Engineer: A tryptophan sits in a loop of our target, a bacterial TPM domain-containing protein, with a helix and several charged residues nearby. The target sequence is: MLRLIKHFFSGKWRIRSLFPEASMLAIRDRIASSEKKHRGEIVFAVEPSLDPREIIAGKTPREKAVEAFSNLRVWDTEENNGVLIYLLLADNDIEILADRGVHRAAGPEFFERICREIEEAYRKGDFLNGTLSGIDSVSQKLEELYPRDGRVDRNELPDRPAVL

The starting design is a 73-residue minibinder: MLKFELVDKSENIIYLFEPEINLMVRIRYDKKSGLYYLRYKLIKDKKDKYIQIDDTYSADSINEIFEYLETLQ

Here is the predicted structure of the unmutated complex.
């Protein structure tokens, strides 16, 4: 019941309020800047809410993050080094999904800690800096695993946040 | 039996998703070779959020591609 009400009132207008254009550009620029230091791909995606049928079916933020990982093709990079930072705004839930090699090297505790740190910043109302801090943490790990060292690497995924 | 959702398509490429086993699929048809090239990843919803199988396959018929995908269950 409560979840259905929270999702009903969490529209795209909330995204525009919490992530105004200046914040979207700052996030894009931070992702683009980080990719000068590593060969990985970072995607930030925001979904405002789920539809009522999904809520009644009990769909979790994790399940939606997997759908986003597929829909945004984060899985389909040449070096299998895509990372998705997914926000389900209505639930204030951050999920981070990384491709196989990144996940194995970093371990599950690493990404769960970043999720908790982002969510803590969001509870204090600091959506921009919380997001940027999370991107920086993921970027630092990708710099360790996939350093840019003169190899040819194309930007395979958009840097601007996806609004789902 | 797998129930695929269409993610995206273009002239020679189709992307599919099967939500029960989190099967992510890309099929590309190459007119020069006459082959369908499958790339896929699988994320089982057990205690691991991450890709457990990552592989490719090719065949000269789309039916063979989907028969192969059905073996991944």
């Amino acid at each position: 019941m409560l979840r259905l009400i929270k999702h009903f009132f969490s529209g795209k207008w909330r995204i525009r309020s919490l992530f105004p254009e200046a914040s979207m550009l700052a996030i894009r620029d931070r992702i683009a800047s980080s990719e000068k230091k590593h060969r990985g791909e970072i995607v930030f995606a925001v979904e405002p809410s789920l539809d009522p049928r999904e809520i009644i079916a009990g769909k979790t933020p994790r399940e939606k993050a997997v759908e986003a990982f597929s829909n945004l093709r984060v899985w389909d990079t040449e070096e299998n080094n895509g990372v998705l930072i997914y926000l389900l705004l209505a639930d204030n839930d951050i999920e981070i999904l990384a491709d196989r090699g990144v996940h194995r090297a970093a371990g599950p505790e690493f990404f769960e800690r970043i999720c908790r740190e982002i969510e803590e910043a969001y509870r204090k109302g600091d959506f921009l800096n919380g997001t940027l801090s999370g991107i920086d943490s993921v970027s630092q790990k990708l710099e360790e695993l996939y350093p840019r060292d003169g190899r040819v690497d194309r930007n395979e995924l958009p840097d601007r946040p996806a609004v789902l | 039996m797998l129930k695929f959702e269409l993610v995206d398509k273009s002239e020679n490429i189709i992307y599919l998703f099967e939500p029960e086993i989190n099967l992510m699929v890309r099929i590309r048809y190459d007119k020069k070779s006459g082959l369908y090239y499958l790339r896929y990843k699988l994320i089982k919803d057990k205690k691991d959020k991450y890709i457990q199988i990552d592989d490719t396959y090719s065949a000269d018929s789309i039916n063979e591609i989907f028969e192969y995908l059905e073996t991944l269950q």

How do they meet?

Analyst: The binder's strands lie across that loop and helix. Binder Y15, M24, R26, R39 and K41 surround the tryptophan, target W75, while binder F17 rests on the helix. All structures and outcomes here are computed estimates, and none has been measured.

Engineer: What is the predicted verdict on K41Y in the binder's fourth strand: tighter, looser or the same?

Analyst: Far looser. K41 lies against target W75, hydrogen-bonds to its backbone and to N80, and forms a salt bridge with D99. The mutant has no reliable docked position, probably because a rigid, neutral ring cannot replace a flexible chain with a charged tip.

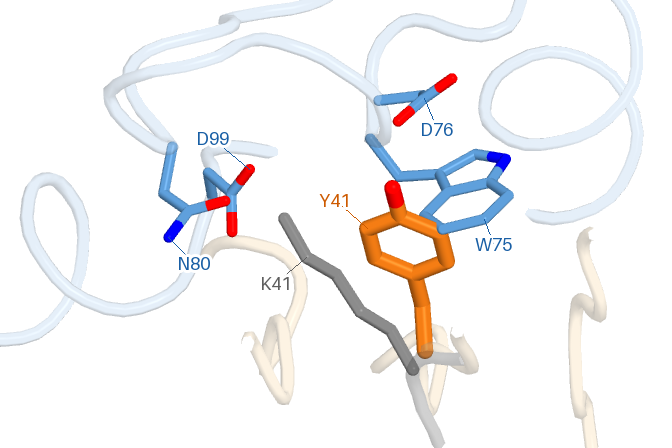
K41Y overlaid on the earlier pose near target W75, D76, N80 and D99, with the old side chain gray, the new one orange and target residues blue. Here and below, any dashes link polar atoms that lie close in one sampled model; the description keeps to bonds found in a majority of the models.

Engineer: Is R39Q, on the same strand, predicted to bind more strongly?

Analyst: No, much more weakly. R39 packs against target W75, pairs with D76, and hydrogen-bonds to N80 and the T77 backbone. Glutamine is shorter and uncharged, so it likely cannot sustain that network, and the mutant's placement becomes uncertain.

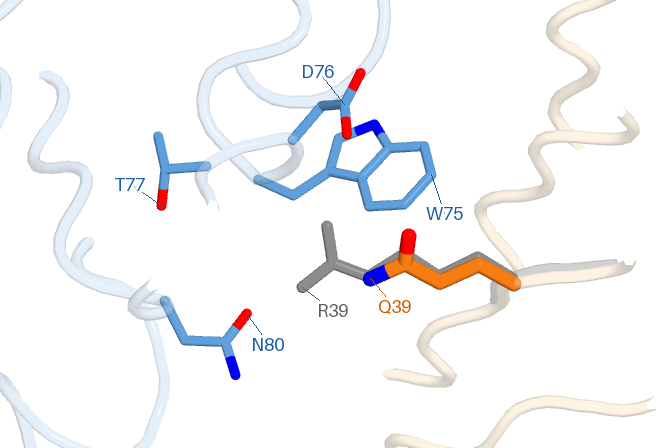
R39Q beside target W75, D76, T77 and N80.

Engineer: Is M24E, in the third strand, a predicted upgrade?

Analyst: No, a large downgrade. M24 nestles against target F69, S70 and W75. No convincing complex emerges with glutamate, presumably because burying a negative charge among those aromatic rings is costly.

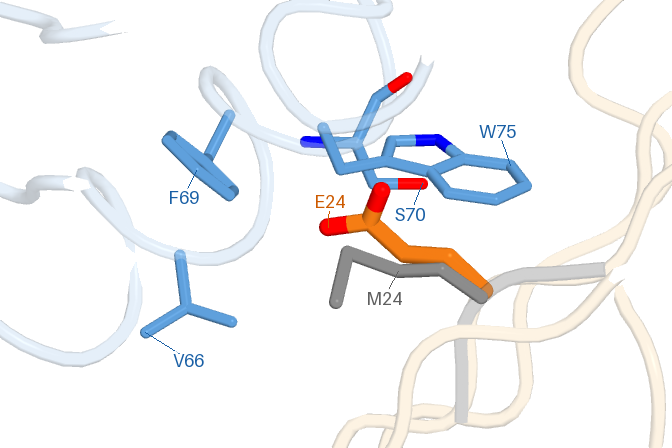
M24E overlaid on the earlier pose near target V66, F69, S70 and W75.

Engineer: Where does the prediction put F17Y, in the second strand?

Analyst: About the same. F17 covers V66, E67 and S70 on the target helix. Tyrosine keeps the E67 and S70 contacts, loses V66 and gains no hydrogen bond through its hydroxyl. Phenylalanine stays.

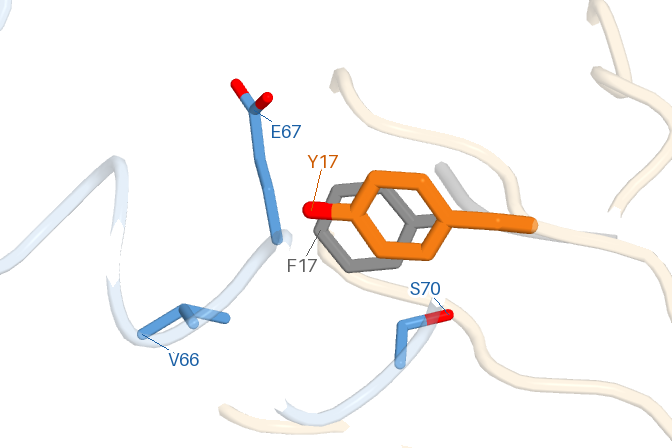
F17Y beside target V66, E67 and S70.

Engineer: Would F17L be expected to bind more strongly?

Analyst: No, more weakly, and its docking is uncertain. Leucine is still hydrophobic, but it lacks the broad, flat face that phenylalanine and tyrosine lay on the helix, which may be what matters here.

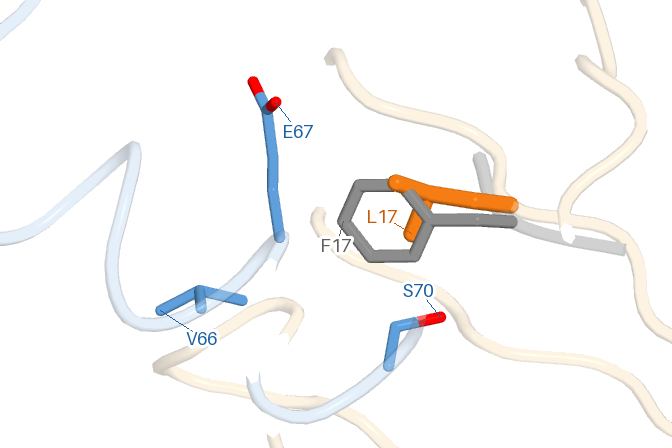
F17L overlaid on the earlier pose near target V66, E67 and S70.

Engineer: Does K41V count as a predicted upgrade?

Analyst: No, a large downgrade, with no dependable pose. Valine offers nothing to replace lysine's bonds to target N80, D99 and the W75 backbone. Since both a bulky and a small neutral residue fare badly, charge and reach are the likely requirements.

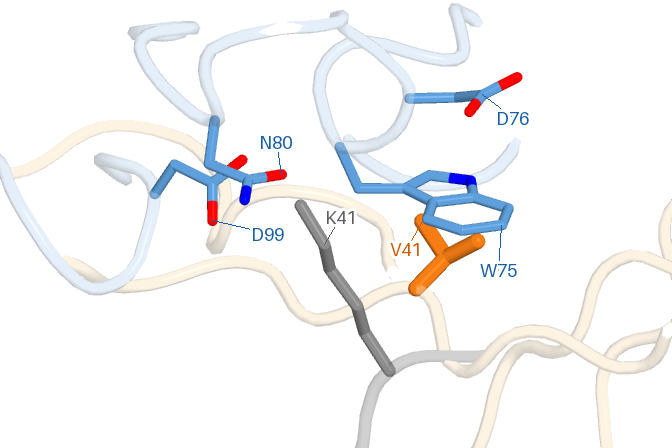
K41V overlaid on the earlier pose near target W75, D76, N80 and D99.

Engineer: And I51D, in the fifth strand: tighter, looser or the same?

Analyst: Looser, in the prediction. I51 packs against target F69, D99 and R100. Aspartate gives up that hydrophobic surface and could bring a negative charge near D99, though the mutant's pose is too uncertain to confirm this.

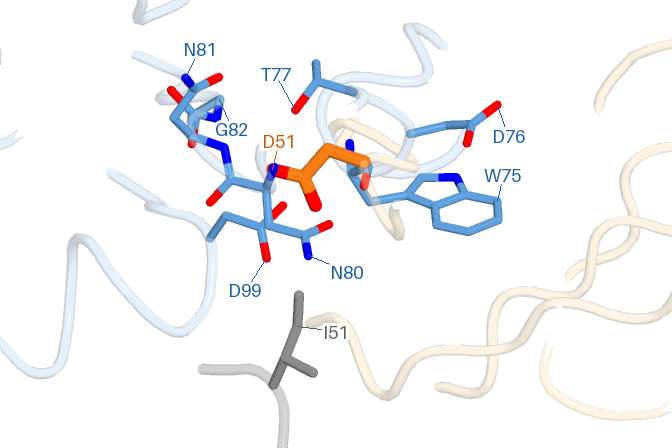
I51D overlaid on the earlier pose near target W75, D76, N80 and D99.

Engineer: Is Q52I, next door, a stronger binder by prediction?

Analyst: Yes, stronger. Q52 only grazes target R100, whereas isoleucine packs against both D99 and R100. Binder I43 also reaches target F69, and binder Y50 gains contact with R62 and a hydrogen bond to the A98 backbone. Binder K49 lets go of R62, and I51 of D99. A branched, strand-favoring residue may seat this region better. Q52I enters the working design, the best so far and the basis for comparison.

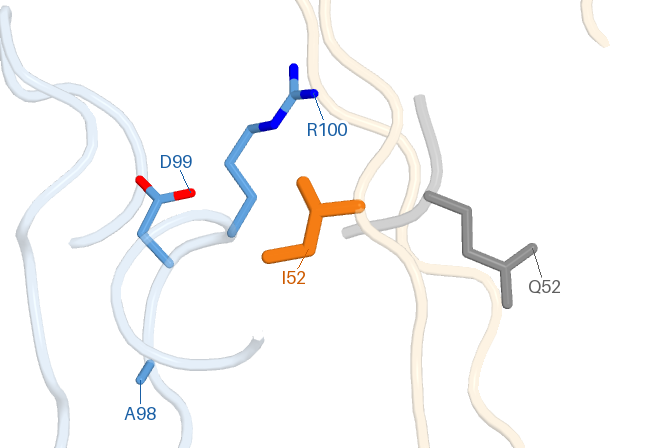
Q52I beside target A98, D99 and R100.

Engineer: Is D54N, farther along that strand, an expected upgrade?

Analyst: No, a downgrade. D54 packs against target R100, forms a salt bridge with it and hydrogen-bonds to N80. Asparagine manages only a hydrogen bond to R100. The two side chains are similar in shape, which points to the lost charge.

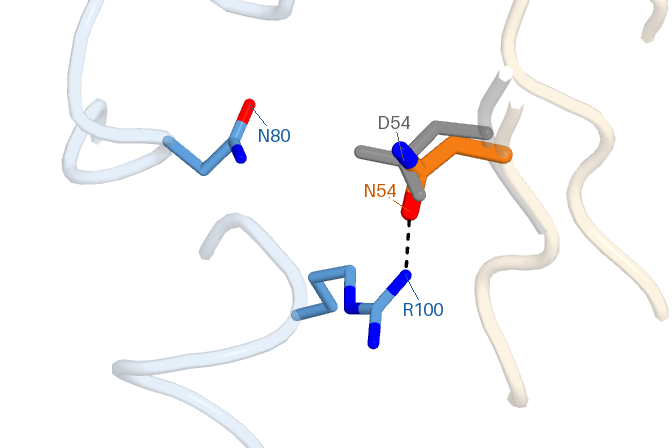
D54N beside target N80 and R100.

Engineer: What is the computed verdict on E5R, in the first strand?

Analyst: Tighter. E5 has no lasting contact with the target, while arginine forms a salt bridge with target E67. That seems to outweigh its nearness to the positive target K59, as well as binder Y50 losing its contact with R62 and its hydrogen bonding to H103. E5R joins Q52I in the working design.

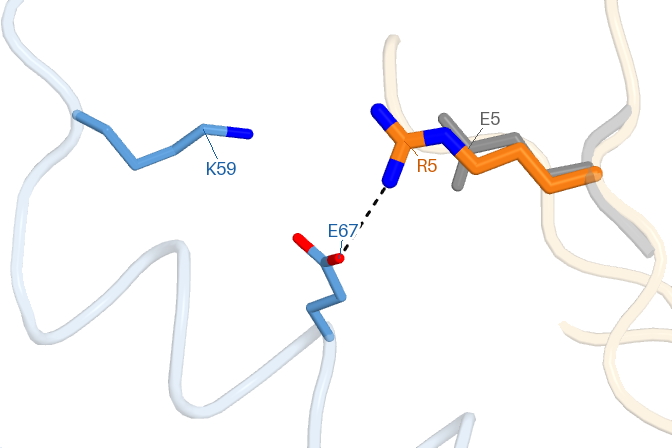
E5R beside target K59 and E67.

Engineer: Is R26Y, in the third strand, predicted to be stronger?

Analyst: No, far weaker. R26 lies against target W75 and D76 and forms a salt bridge with D76. Tyrosine retains only the W75 packing. Binder R39 also loses its hold on W75, N80 and the T77 backbone, so the disruption appears to spread. Binder Y50 regains contacts with R62 and H103, without making up the difference.

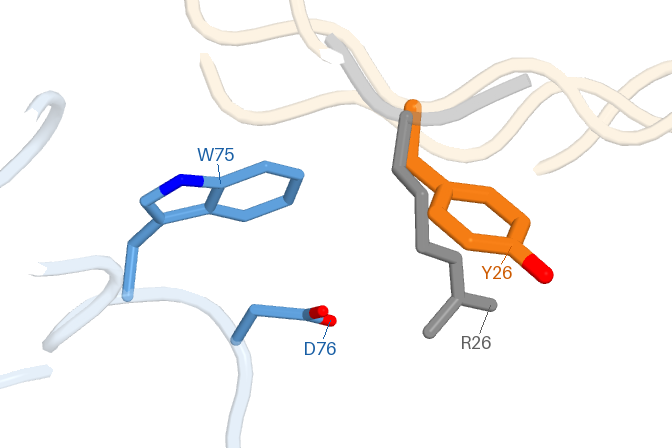
R26Y beside target W75 and D76.

Engineer: Would R39S be an upgrade on the working design?

Analyst: No, it is a large predicted downgrade, with no settled pose. Serine is probably much too short to take over arginine's links to target W75, D76, T77 and N80. As with glutamine, polarity alone seems insufficient.

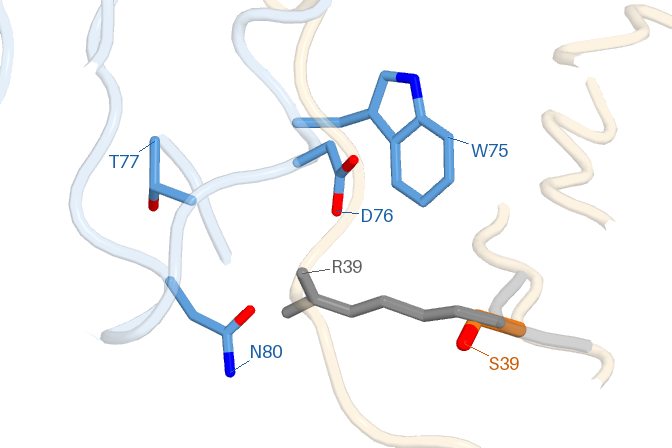
R39S overlaid on the earlier pose near target W75, D76, T77 and N80.

Engineer: How is V7T, in the first strand, expected to bind?

Analyst: More loosely. V7 packs against target N71, while threonine merely brushes S70 and N71. Replacing a methyl with a hydroxyl seems to sacrifice packing without earning a hydrogen bond, although binder Y50 again picks up target R62 and H103.

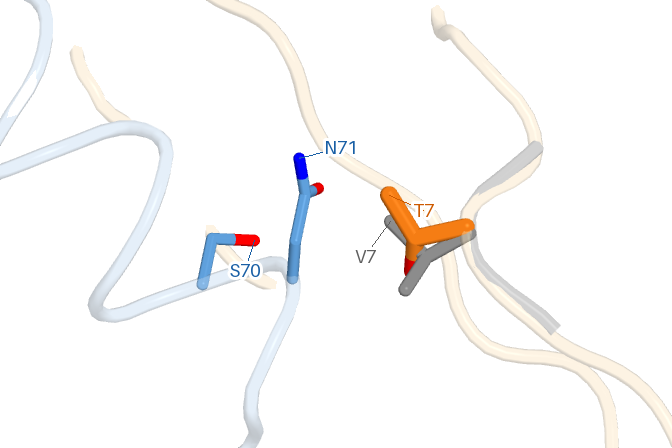
V7T beside target S70 and N71.

Engineer: Does F17T give a stronger binder?

Analyst: No, it is predicted to be weaker. Threonine hydrogen-bonds to target S70 but gives up the ring's packing on E67 and S70. Binder R5 loses its salt bridge to E67, binder D45 leaves R62, and binder D48 approaches the like-charged target E112. Y50's renewed contacts with R62 and H103 do not compensate. Together with leucine and tyrosine, this suggests the position prefers an aromatic ring.

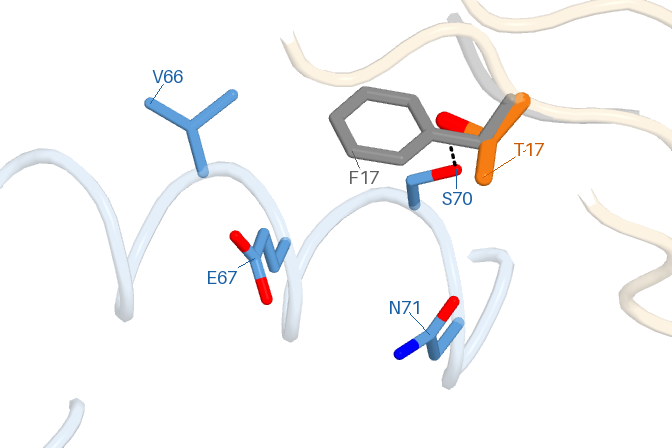
F17T beside target V66, E67, S70 and N71.

Engineer: Is L42I, in the fourth strand, a predicted upgrade?

Analyst: Yes, an upgrade. Neither residue touches the target consistently, so the contacts do not explain it. Isoleucine favors strands and might steady the one carrying binder R39 and K41, but that is conjecture. The working design takes on L42I.

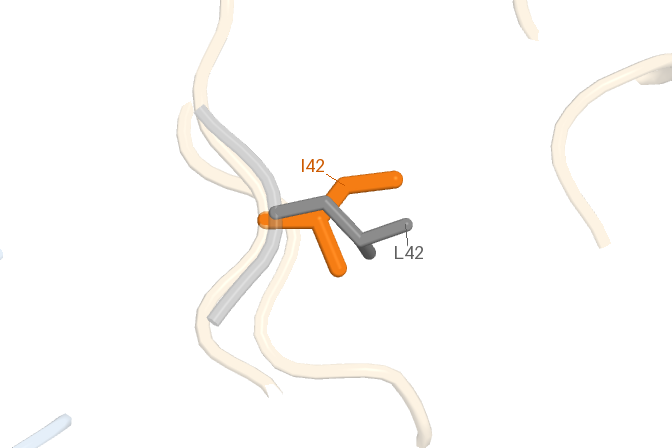
L42I, with no target residue close enough to be drawn.

Engineer: For M24F, is the forecast tighter, looser or the same?

Analyst: Looser. Phenylalanine keeps methionine's contacts with target F69, S70 and W75 and adds V66, yet binder D45 loses contact with R62. Touching more of the target need not mean fitting it better. Flexible methionine may suit this spot better than either a rigid ring or charged glutamate.

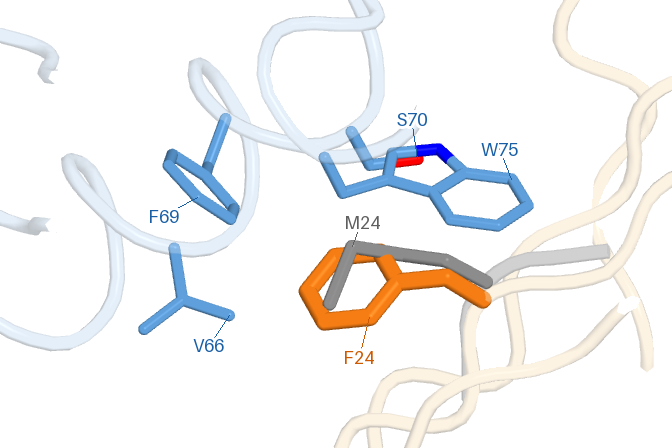
M24F beside target V66, F69, S70 and W75.

Engineer: With L42I in place, is V7T expected to bind more strongly?

Analyst: No, more weakly. Valine's packing on target N71 again fades to a glancing contact with S70 and N71. This time nothing shifts elsewhere, which supports a local cause.

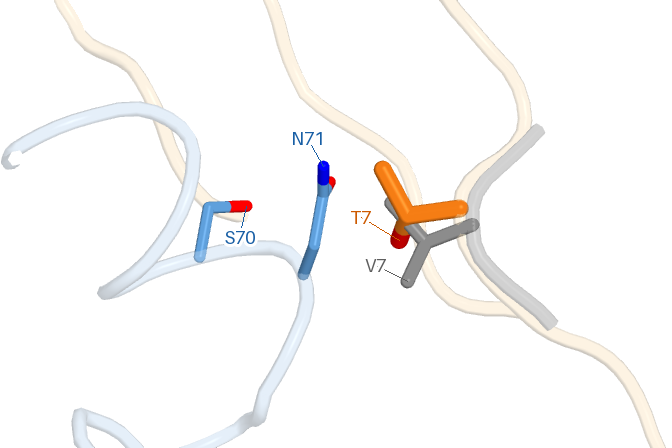
V7T beside target S70 and N71.

Engineer: Is V25A, in the third strand, an upgrade by prediction?

Analyst: Yes, an upgrade. Valine and alanine both only skim target W75, so the contacts offer no explanation. The position lies between binder M24 and R26, and removing bulk might let that strand settle differently. V25A is carried into the working design.

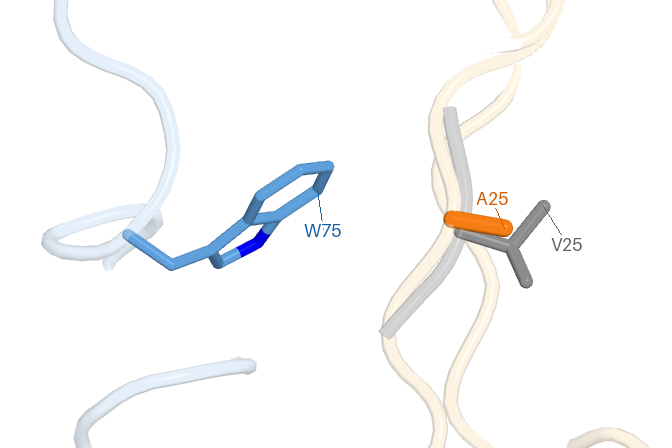
V25A beside target W75.

Engineer: What is the predicted verdict on A25G?

Analyst: About the same. Glycine has the same faint contact with target W75. Both small residues seem acceptable, but removing the methyl brings no clear benefit, so alanine stays.

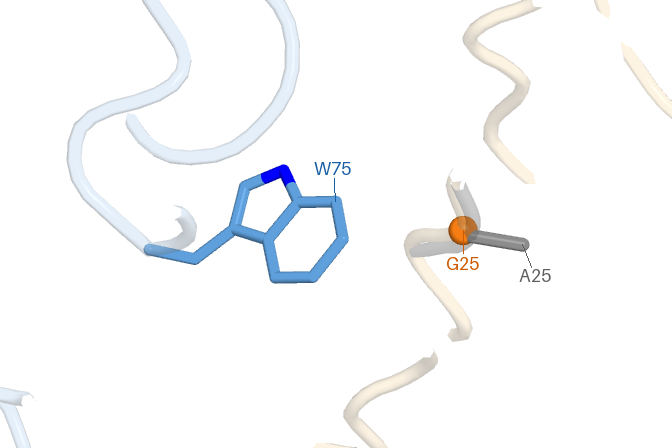
A25G beside target W75.

Engineer: Which design comes out best overall?

Analyst: The one with E5R+V25A+L42I+Q52I. It is predicted to bind far better than the starting design, and its interface is modelled with confidence. Its sequence is: MLKFRLVDKSENIIYLFEPEINLMARIRYDKKSGLYYLRYKIIKDKKDKYIIIDDTYSADSINEIFEYLETLQ

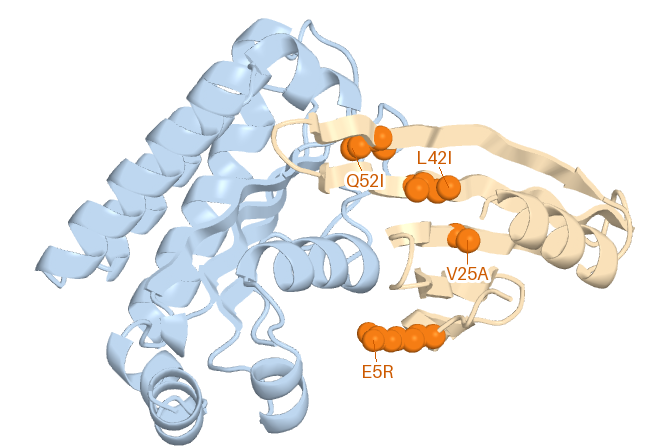
The whole final complex, with the target pale blue, the binder pale orange and side chains that differ from the start as orange spheres.

Engineer: So what does this target want from a binder?

Analyst: Above all, the predictions favor long, positive side chains at binder positions 26, 39 and 41. These lie against target W75 while their tips pair with D76 or D99, and every neutral replacement tried is far worse. Binder Y15 and D8 also engage that loop, but their importance is untested.

Along the target helix, the predictions favor flexible, hydrophobic M24, an aromatic ring at binder position 17, nonpolar V7, and R5 opposite target E67. Near target D99 and R100, they favor isoleucines at binder positions 51 and 52 and a negative charge at 54. Away from direct contact, isoleucine at 42 and a small residue at 25 help for unclear reasons.

They argue against neutralizing the salt bridges at binder positions 26, 39, 41 and 54, putting acids at 24 or 51, placing phenylalanine at 24, or trading the packing at 7 and 17 for threonine's hydroxyl.